# A minibinder for a DUF1795 domain-containing protein from Eubacterium

Target sequence: MQKLLIGNAFDSFLLCEGEVDTSNTFAINGRINQKFYNADELEAIPDEFVYWRDIKHIFFEMIKGHKVPSKMKLVFALSKTKYSDILMKSQMAISESEIGGLYIHVMFEDNSLHIITGTSINTFTMDKTLDKYWDKTISNFLSEHFNCDLL

Starting binder: GPKVYEVKEVLEVYLDDIYLEVYFIDEDGEERVAVVSIENIEEYEDSVIMTDEDGNEYIFTKEVILKQAALLFLLLIS

Computed backbone of the complex, before any changes:
Amino acid sequence: MQKLLIGNAFDSFLLCEGEVDTSNTFAINGRINQKFYNADELEAIPDEFVYWRDIKHIFFEMIKGHKVPSKMKLVFALSKTKYSDILMKSQMAISESEIGGLYIHVMFEDNSLHIITGTSINTFTMDKTLDKYWDKTISNFLSEHFNCDLL
Amino acid sequence: GPKVYEVKEVLEVYLDDIYLEVYFIDEDGEERVAVVSIENIEEYEDSVIMTDEDGNEYIFTKEVILKQAALLFLLLIS
């Protein structure tokens, strides 16, 4: 039996938002606060959301306790710095600027776990090529980390 | 001495600071609890092995984990 890596699967993803329902509702807004930074600092920040690896310790503080939360929700996003690789590998005829976002929704409620993907395109289209590619990419990603089909 | 438990079913999962408290049914059908630090969880191709401070090992198949949504969620995002 060969050891695999424990955790850190989502460390390279951004957190858009998180929610935890225990005796209280706790929420994380992952959007960076632009007013915290000057203009030079903002130019050096490529994404509008925080990396999961940098904020996940706060989320785990919100959930620690004797009882499992009744609800947990995390919305992850792919960093915009990865969009060129996605377009190159998929050979799609859209530009990076047309991609509004590539998302993973991880939702737990009532002893049920649901993982779904989401995409946003800044122009109107009925072409679902990006949606299908993203869904397949995340399905493979989850299978590799857990060596089983999670979707 | 330390024992090895084959977990057949996970009943409940609790978080206590950095510890997971996992209530489970062992291979003999008895209810037990594993209290393990998140740092002592090892993932393998077909299983997850948790080790407590006494050296007891608790073996979870991926099938068993997939049936317990809270544990699966925590393992995914940790």

All structures and binding effects described here are computed, not measured, and may be mistaken.

## The second helix and the strand contacts

Trial 1 makes the swap L76→Q in the binder's second helix, where leucine rests against target F146 and L150. Predicted engagement of the target wanes sharply, and no reliable complex emerges. A polar amide probably suits these hydrophobic neighbours poorly. The starting design remains the incumbent, the best so far.

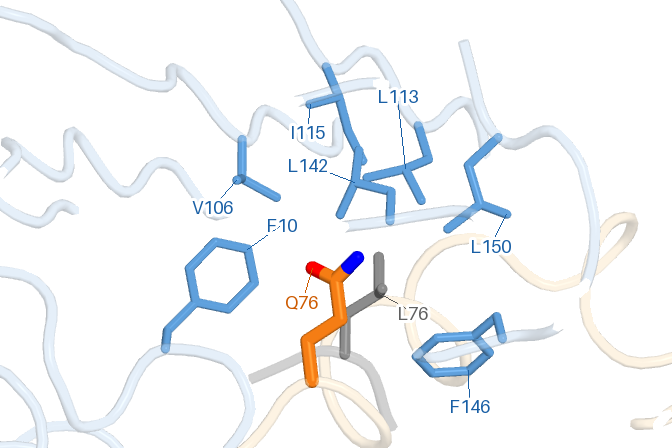
L76→Q overlaid on the incumbent's pose near target F146 and L150, with the old side chain gray, the new one orange and target residues blue. In every panel, a dashed line is a polar contact in that particular model; the discussion ignores those that don't recur across predictions.

Trial 2 pairs I38→F, at a loop position without steady target contact, with E43→N in the fifth strand, where glutamate touches target I6 and shares a backbone hydrogen bond with L4. With both introduced, we see tighter predicted binding, and the variant becomes the incumbent. F38 reaches target F60. N43 keeps the old contacts, lies against target L4 and F146, and hydrogen-bonds to the backbone of H145 and F146. Either the aromatic contact or the added bonds could explain the gain.

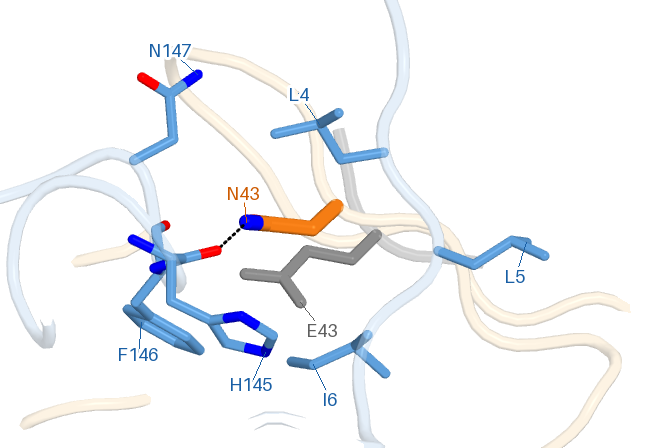
E43→N beside target L4, I6, H145 and F146.

Trial 3 combines Y14→L, at a second-strand contact with target H66 and K67, and F73→Y, whose ring projects from the second helix among target F59, M72, V106, F108 and L113. Engineered into the incumbent, the pair greatly loosens modelled binding, leaving no dependable pose. Burying a hydroxyl in that nonpolar pocket is a likely cost, though Y14→L may contribute.

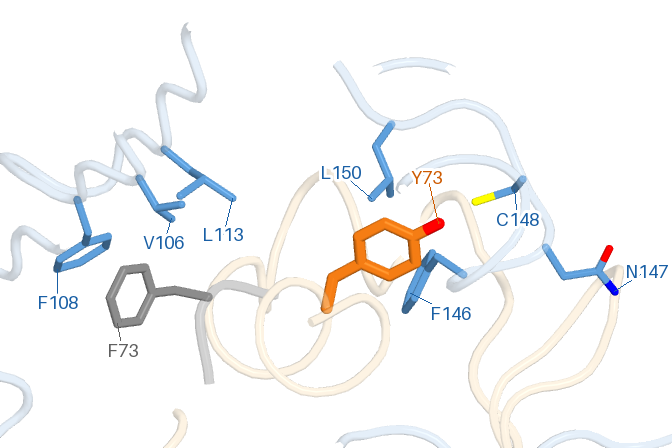
F73→Y overlaid on the incumbent's pose near target V106, F108 and L113.

Trial 4 tries Y14→V, again beside target H66 and K67, with N43→W, replacing the amide bonded to target H145 and F146. Predicted affinity comes out about even, and the incumbent stays. V14 retains target H66, while W43 touches target I6 and F146 and keeps the backbone bond to L4. The asparagine's side-chain bonds appear replaceable, perhaps offset by new bonds from binder E45 to target Q2 and N147.

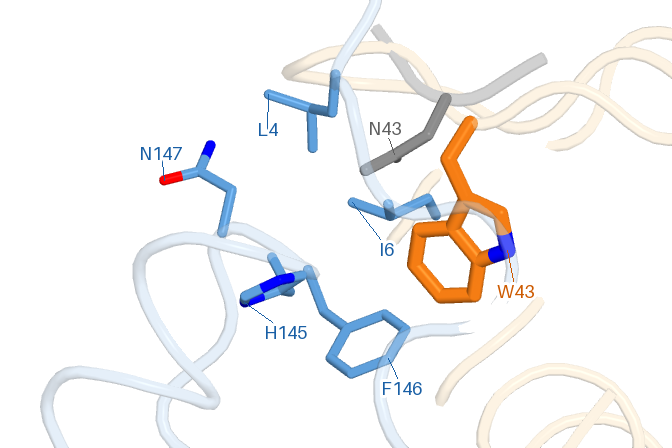
N43→W beside target L4, I6 and F146.

Trial 5 makes I77→Y in the second helix, where isoleucine nestles among target W52, F59, F60 and L74 and its backbone hydrogen-bonds to W52. The variant shows greatly reduced binding in the prediction and cannot be placed with confidence. Tyrosine is probably too long, or too polar at its tip, for this recess.

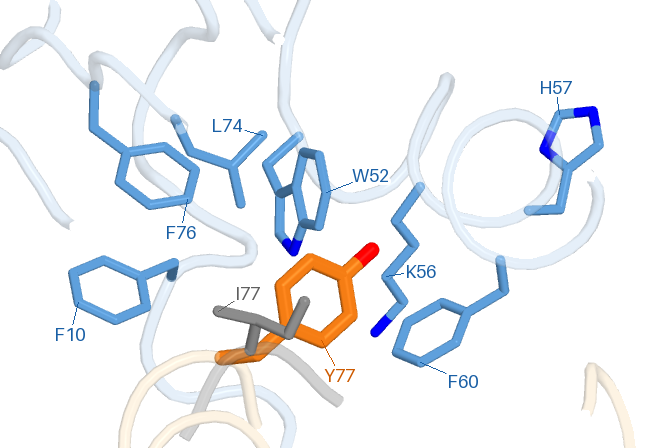
I77→Y overlaid on the incumbent's pose near target W52, F60 and L74.

Trial 6 joins E39→N, in a loop with no lasting target contact, to E42→I, replacing a fifth-strand glutamate that forms a salt bridge with target K3. Computed engagement wanes. Neither new residue holds the target, and binder N43 loses its bonds to target L4 and F146. The charge pair may help keep this strand aligned, although its loss is not tested alone.

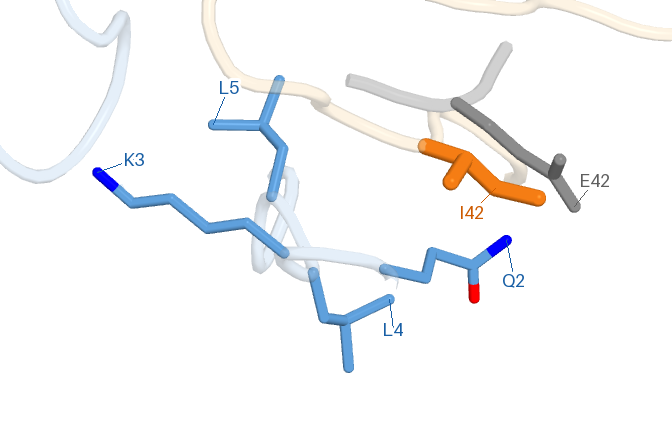
E42→I beside target Q2, K3 and L4.

## The helices and the hydrophobic pockets

Trial 7 repeats I77→Y, beside target W52 and F60, and adds K62→E in the first helix, where lysine touches target F146 and C148 and bonds to the F146 backbone. If we introduce both, we see far looser predicted binding, with no credible pose. The tyrosine alone has a similar effect, so this says little about the charge reversal.

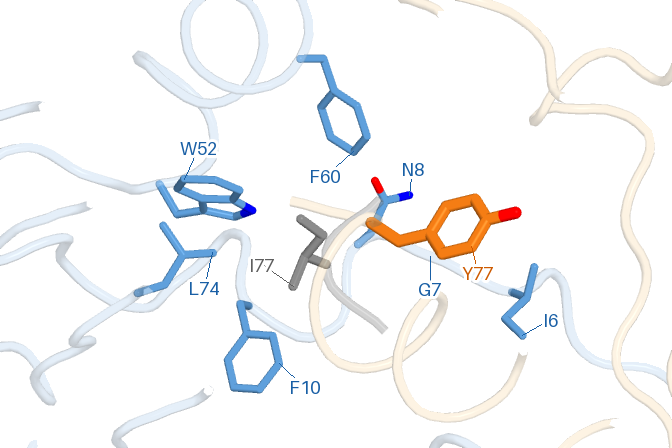
I77→Y overlaid on the incumbent's pose near target F10, W52 and F60.

Trial 8 makes L74→Y in the binder's second helix, where leucine only grazes target F60 and I63. Built into the incumbent, the swap tightens predicted binding and is carried forward. Y74 settles against target I63 and M72. The longer aromatic side chain apparently spans a gap that leucine leaves open.

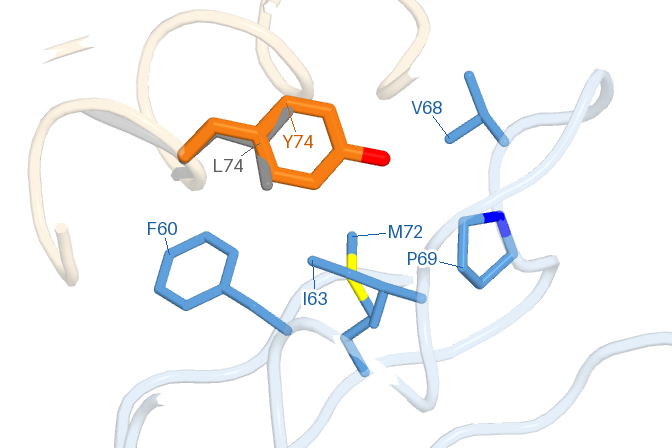
L74→Y beside target F60, I63 and M72.

Trial 9 makes F73→H, changing the ring enclosed by target F59, M72, V106, F108 and L113. Modelled affinity comes out far behind the incumbent's, and the binder finds no convincing position. Histidine is smaller and more polar, and its nitrogens probably lack partners here.

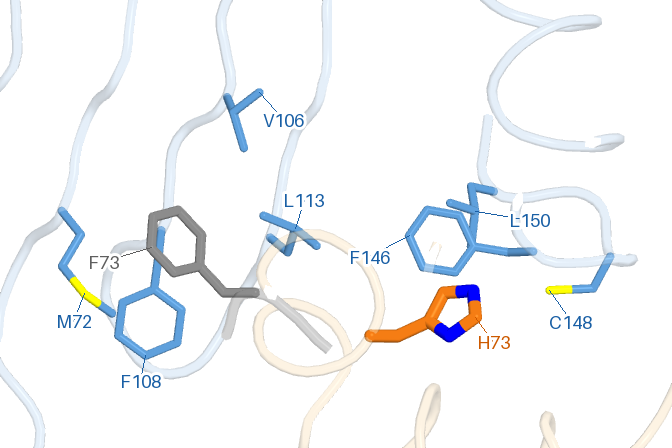
F73→H overlaid on the incumbent's pose near target M72, V106, F108 and L113.

Trial 10 couples L66→A, at a first-helix contact with target C148, to S78→M at the binder's C-terminus, which shares a backbone hydrogen bond with target N8. The variant shows reduced computed binding. A66 merely brushes target N147, and binder K62 loses its bond to target F146. M78 trades target N8 for contact with I6 and G7 and a backbone bond to K56. The new contacts seem not to repay the losses, though neither swap can be singled out.

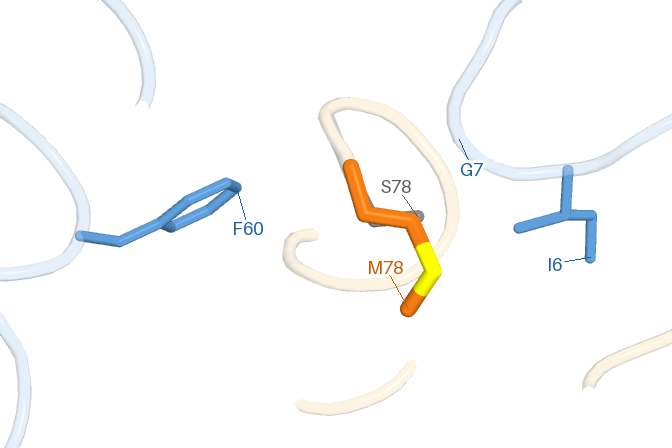
S78→M beside target I6, G7 and F60.

Trial 11 enlarges two second-helix residues, with F73→W in the pocket around target F108 and L76→F beside target L150. Predicted engagement falls steeply. W73 additionally reaches target K73, L74 and M107, and F76 meets target F10, I115, L142 and F146, but binder Y74 loses target M72 and binder I77 no longer lies against target W52. The larger rings may shift the helix from its seat, so touching more residues need not mean fitting better.

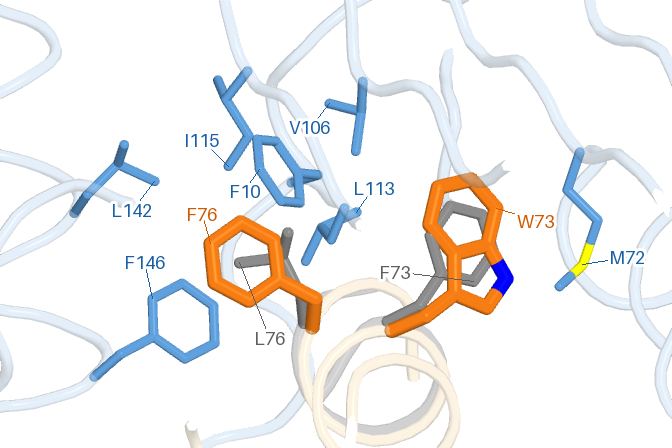
F73→W and L76→F among target F10, M72, V106, L113 and F146.

Trial 12 combines E45→V, at a loop residue that skims target N147, with L76→R, replacing the leucine against target L150. With these swaps, we see much looser modelled binding and no trustworthy complex. A charge on this hydrophobic patch is the likelier cause, in keeping with the glutamine result.

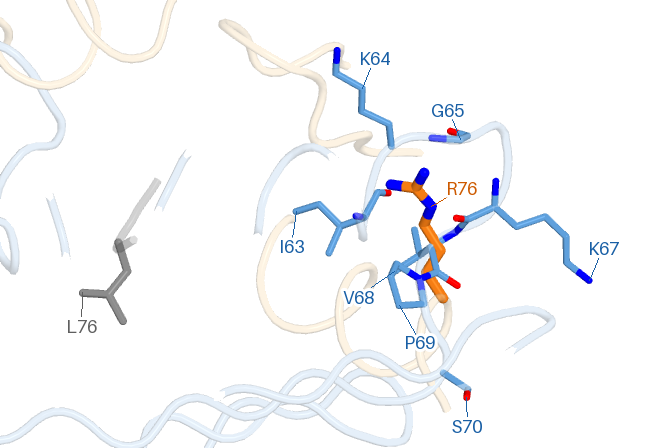
L76→R overlaid on the incumbent's pose, with target I63, K64 and V68 drawn.

## The fifth strand and its adjoining loop

Trial 13 introduces E42→P and N43→S, at the salt bridge to target K3 and the hydrogen bonds to target L4 and H145. Engineered into the incumbent, they severely loosen predicted binding, and the pose becomes uncertain. Proline removes both the charge and a backbone NH, and may distort the strand. Serine's share is unknown.

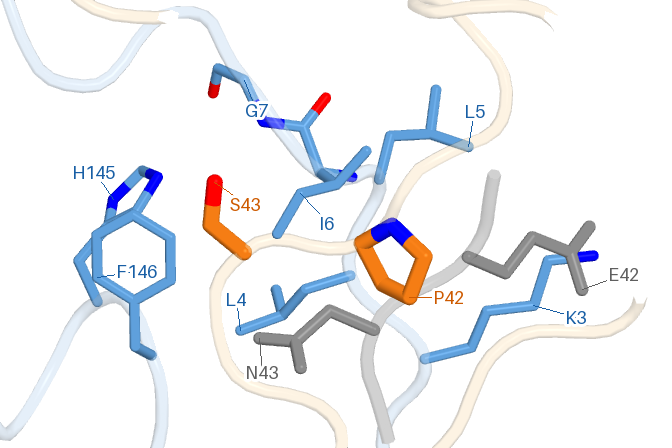
E42→P and N43→S overlaid on the incumbent's pose near target K3, L4 and H145.

Trial 14 makes E39→M, at a loop residue now in glancing contact with target L5. Expected affinity comes out roughly level, and the swap is not kept. M39 has no persistent partner, which suggests that this position lies outside the working interface.

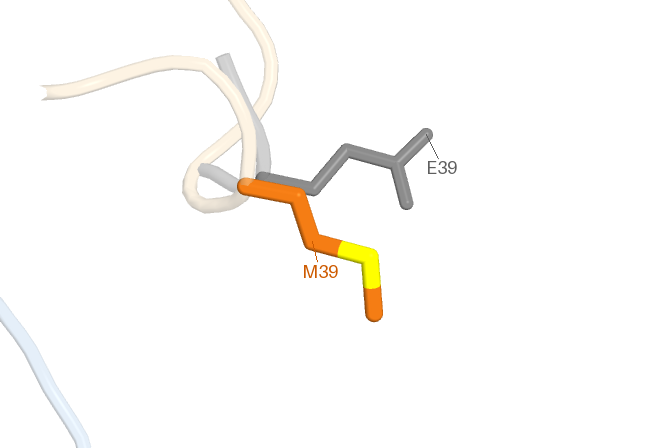
E39→M, with no target residue near enough to draw.

## The ends of the second helix and the surrounding rim

Trial 15 places A69→P and A70→L at the start of the second helix. A69 touches target F108, N111 and S112, and A70 touches target V68 and F108. Predicted engagement intensifies, and both swaps enter the incumbent. The partners stay the same, so contacts alone do not explain the gain. Proline may steady the helix's first turn, where a backbone NH is not needed, and leucine may fill the space more fully.

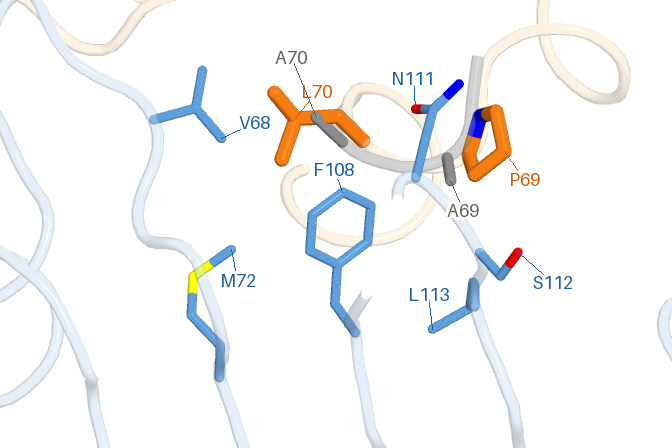
A69→P and A70→L beside target V68, F108, N111 and S112.

Trial 16 makes D16→G in the second strand, where aspartate scarcely reaches target H66. If we introduce it, predicted binding holds about steady, and the incumbent stands. G16 only brushes target K64, so the acidic side chain seems to contribute little.

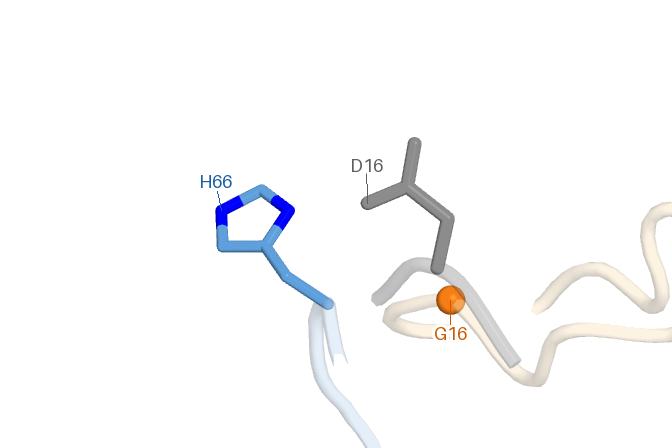
D16→G beside target H66.

Trial 17 pairs V13→L, in the second strand just within reach of target V68, with S78→T, where serine's backbone bonds to target N8 and K56. Added to the incumbent, they loosen computed binding. L13 remains marginal. T78 keeps the K56 bond, loses the N8 bond and leans on target F60, which binder F38 no longer touches. Threonine's extra methyl may disturb this corner, though its effect is not isolated.

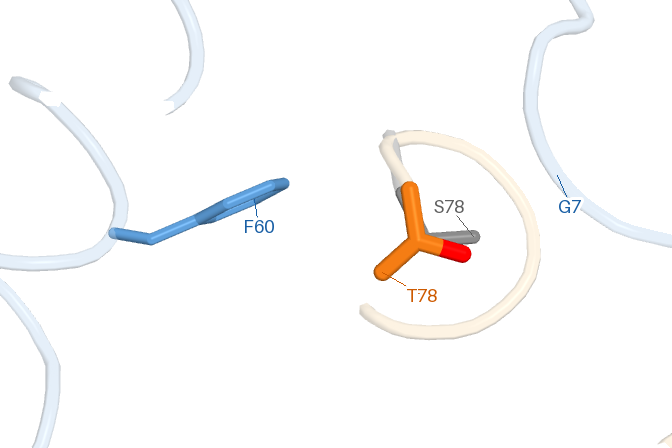
S78→T beside target G7 and F60.

Trial 18 makes P69→G and L70→A, where the helix meets target V68, F108, N111 and S112. Predicted affinity comes out behind the incumbent's. G69 exchanges side-chain packing for backbone hydrogen bonds to target N111, while A70 still touches target V68 and F108. A more flexible helix start, less buried surface or both could be responsible.

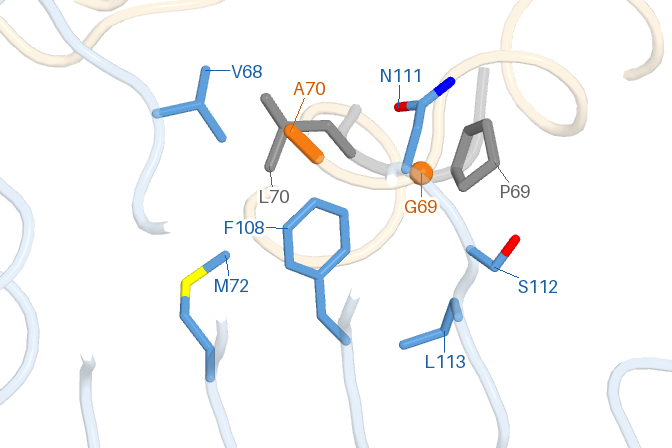
P69→G and L70→A beside target V68, F108 and N111.

Trial 19 combines N43→V, at the contact with target L4, I6 and H145, and L66→K, at the contact with target C148. The variant shows reduced modelled binding. V43 keeps the backbone bond to L4 but loses the bond to H145, and K66 only skims target N147. As in the L66→A variant, binder K62 and L72 lose their links to target F146 and L150, respectively. This hints that L66 braces its neighbours, although both trials include a second swap.

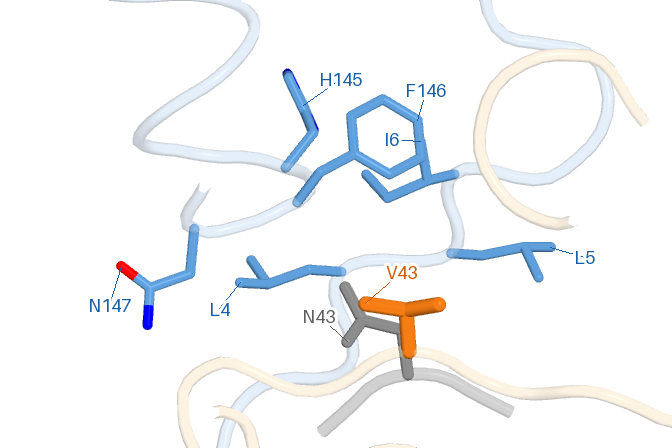
N43→V beside target L4, I6 and H145.

## The whole interface

The best design is the variant from trial 15, carrying I38→F, E43→N, A69→P, A70→L and L74→Y. It is predicted to bind far better than the start, with a confidently modelled interface.

Final binder: GPKVYEVKEVLEVYLDDIYLEVYFIDEDGEERVAVVSFENIENYEDSVIMTDEDGNEYIFTKEVILKQPLLLFYLLIS

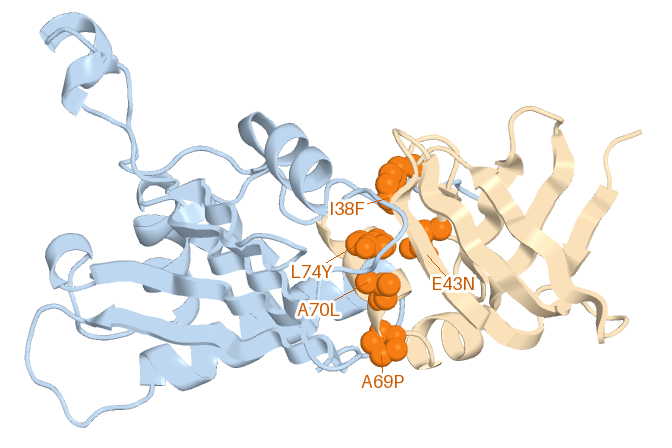
The final complex, with the target pale blue, the binder pale orange and side chains that differ from the start as orange spheres.

The predictions favor a closely fitted hydrophobic helix on the binder: F73 in the pocket around target F59 and F108, L76 against target F146 and L150, and I77 beside target F59 and F60. There is room for a larger aromatic at binder position 74, where tyrosine reaches target I63 and M72. At the helix's start, P69 and L70 are favored as a pair.

Around this core, the predictions favor a strand whose backbone pairs with target L4, with an acidic residue at binder position 42 facing target K3. Binder F38 and N43 help together, while leucine at 66 and a small serine at 78 appear worth keeping, on the evidence of paired swaps. Binder positions 16 and 39 look permissive. The changes to avoid are polar, charged or bulkier side chains at 73, 76 and 77, and probably proline within the pairing strand.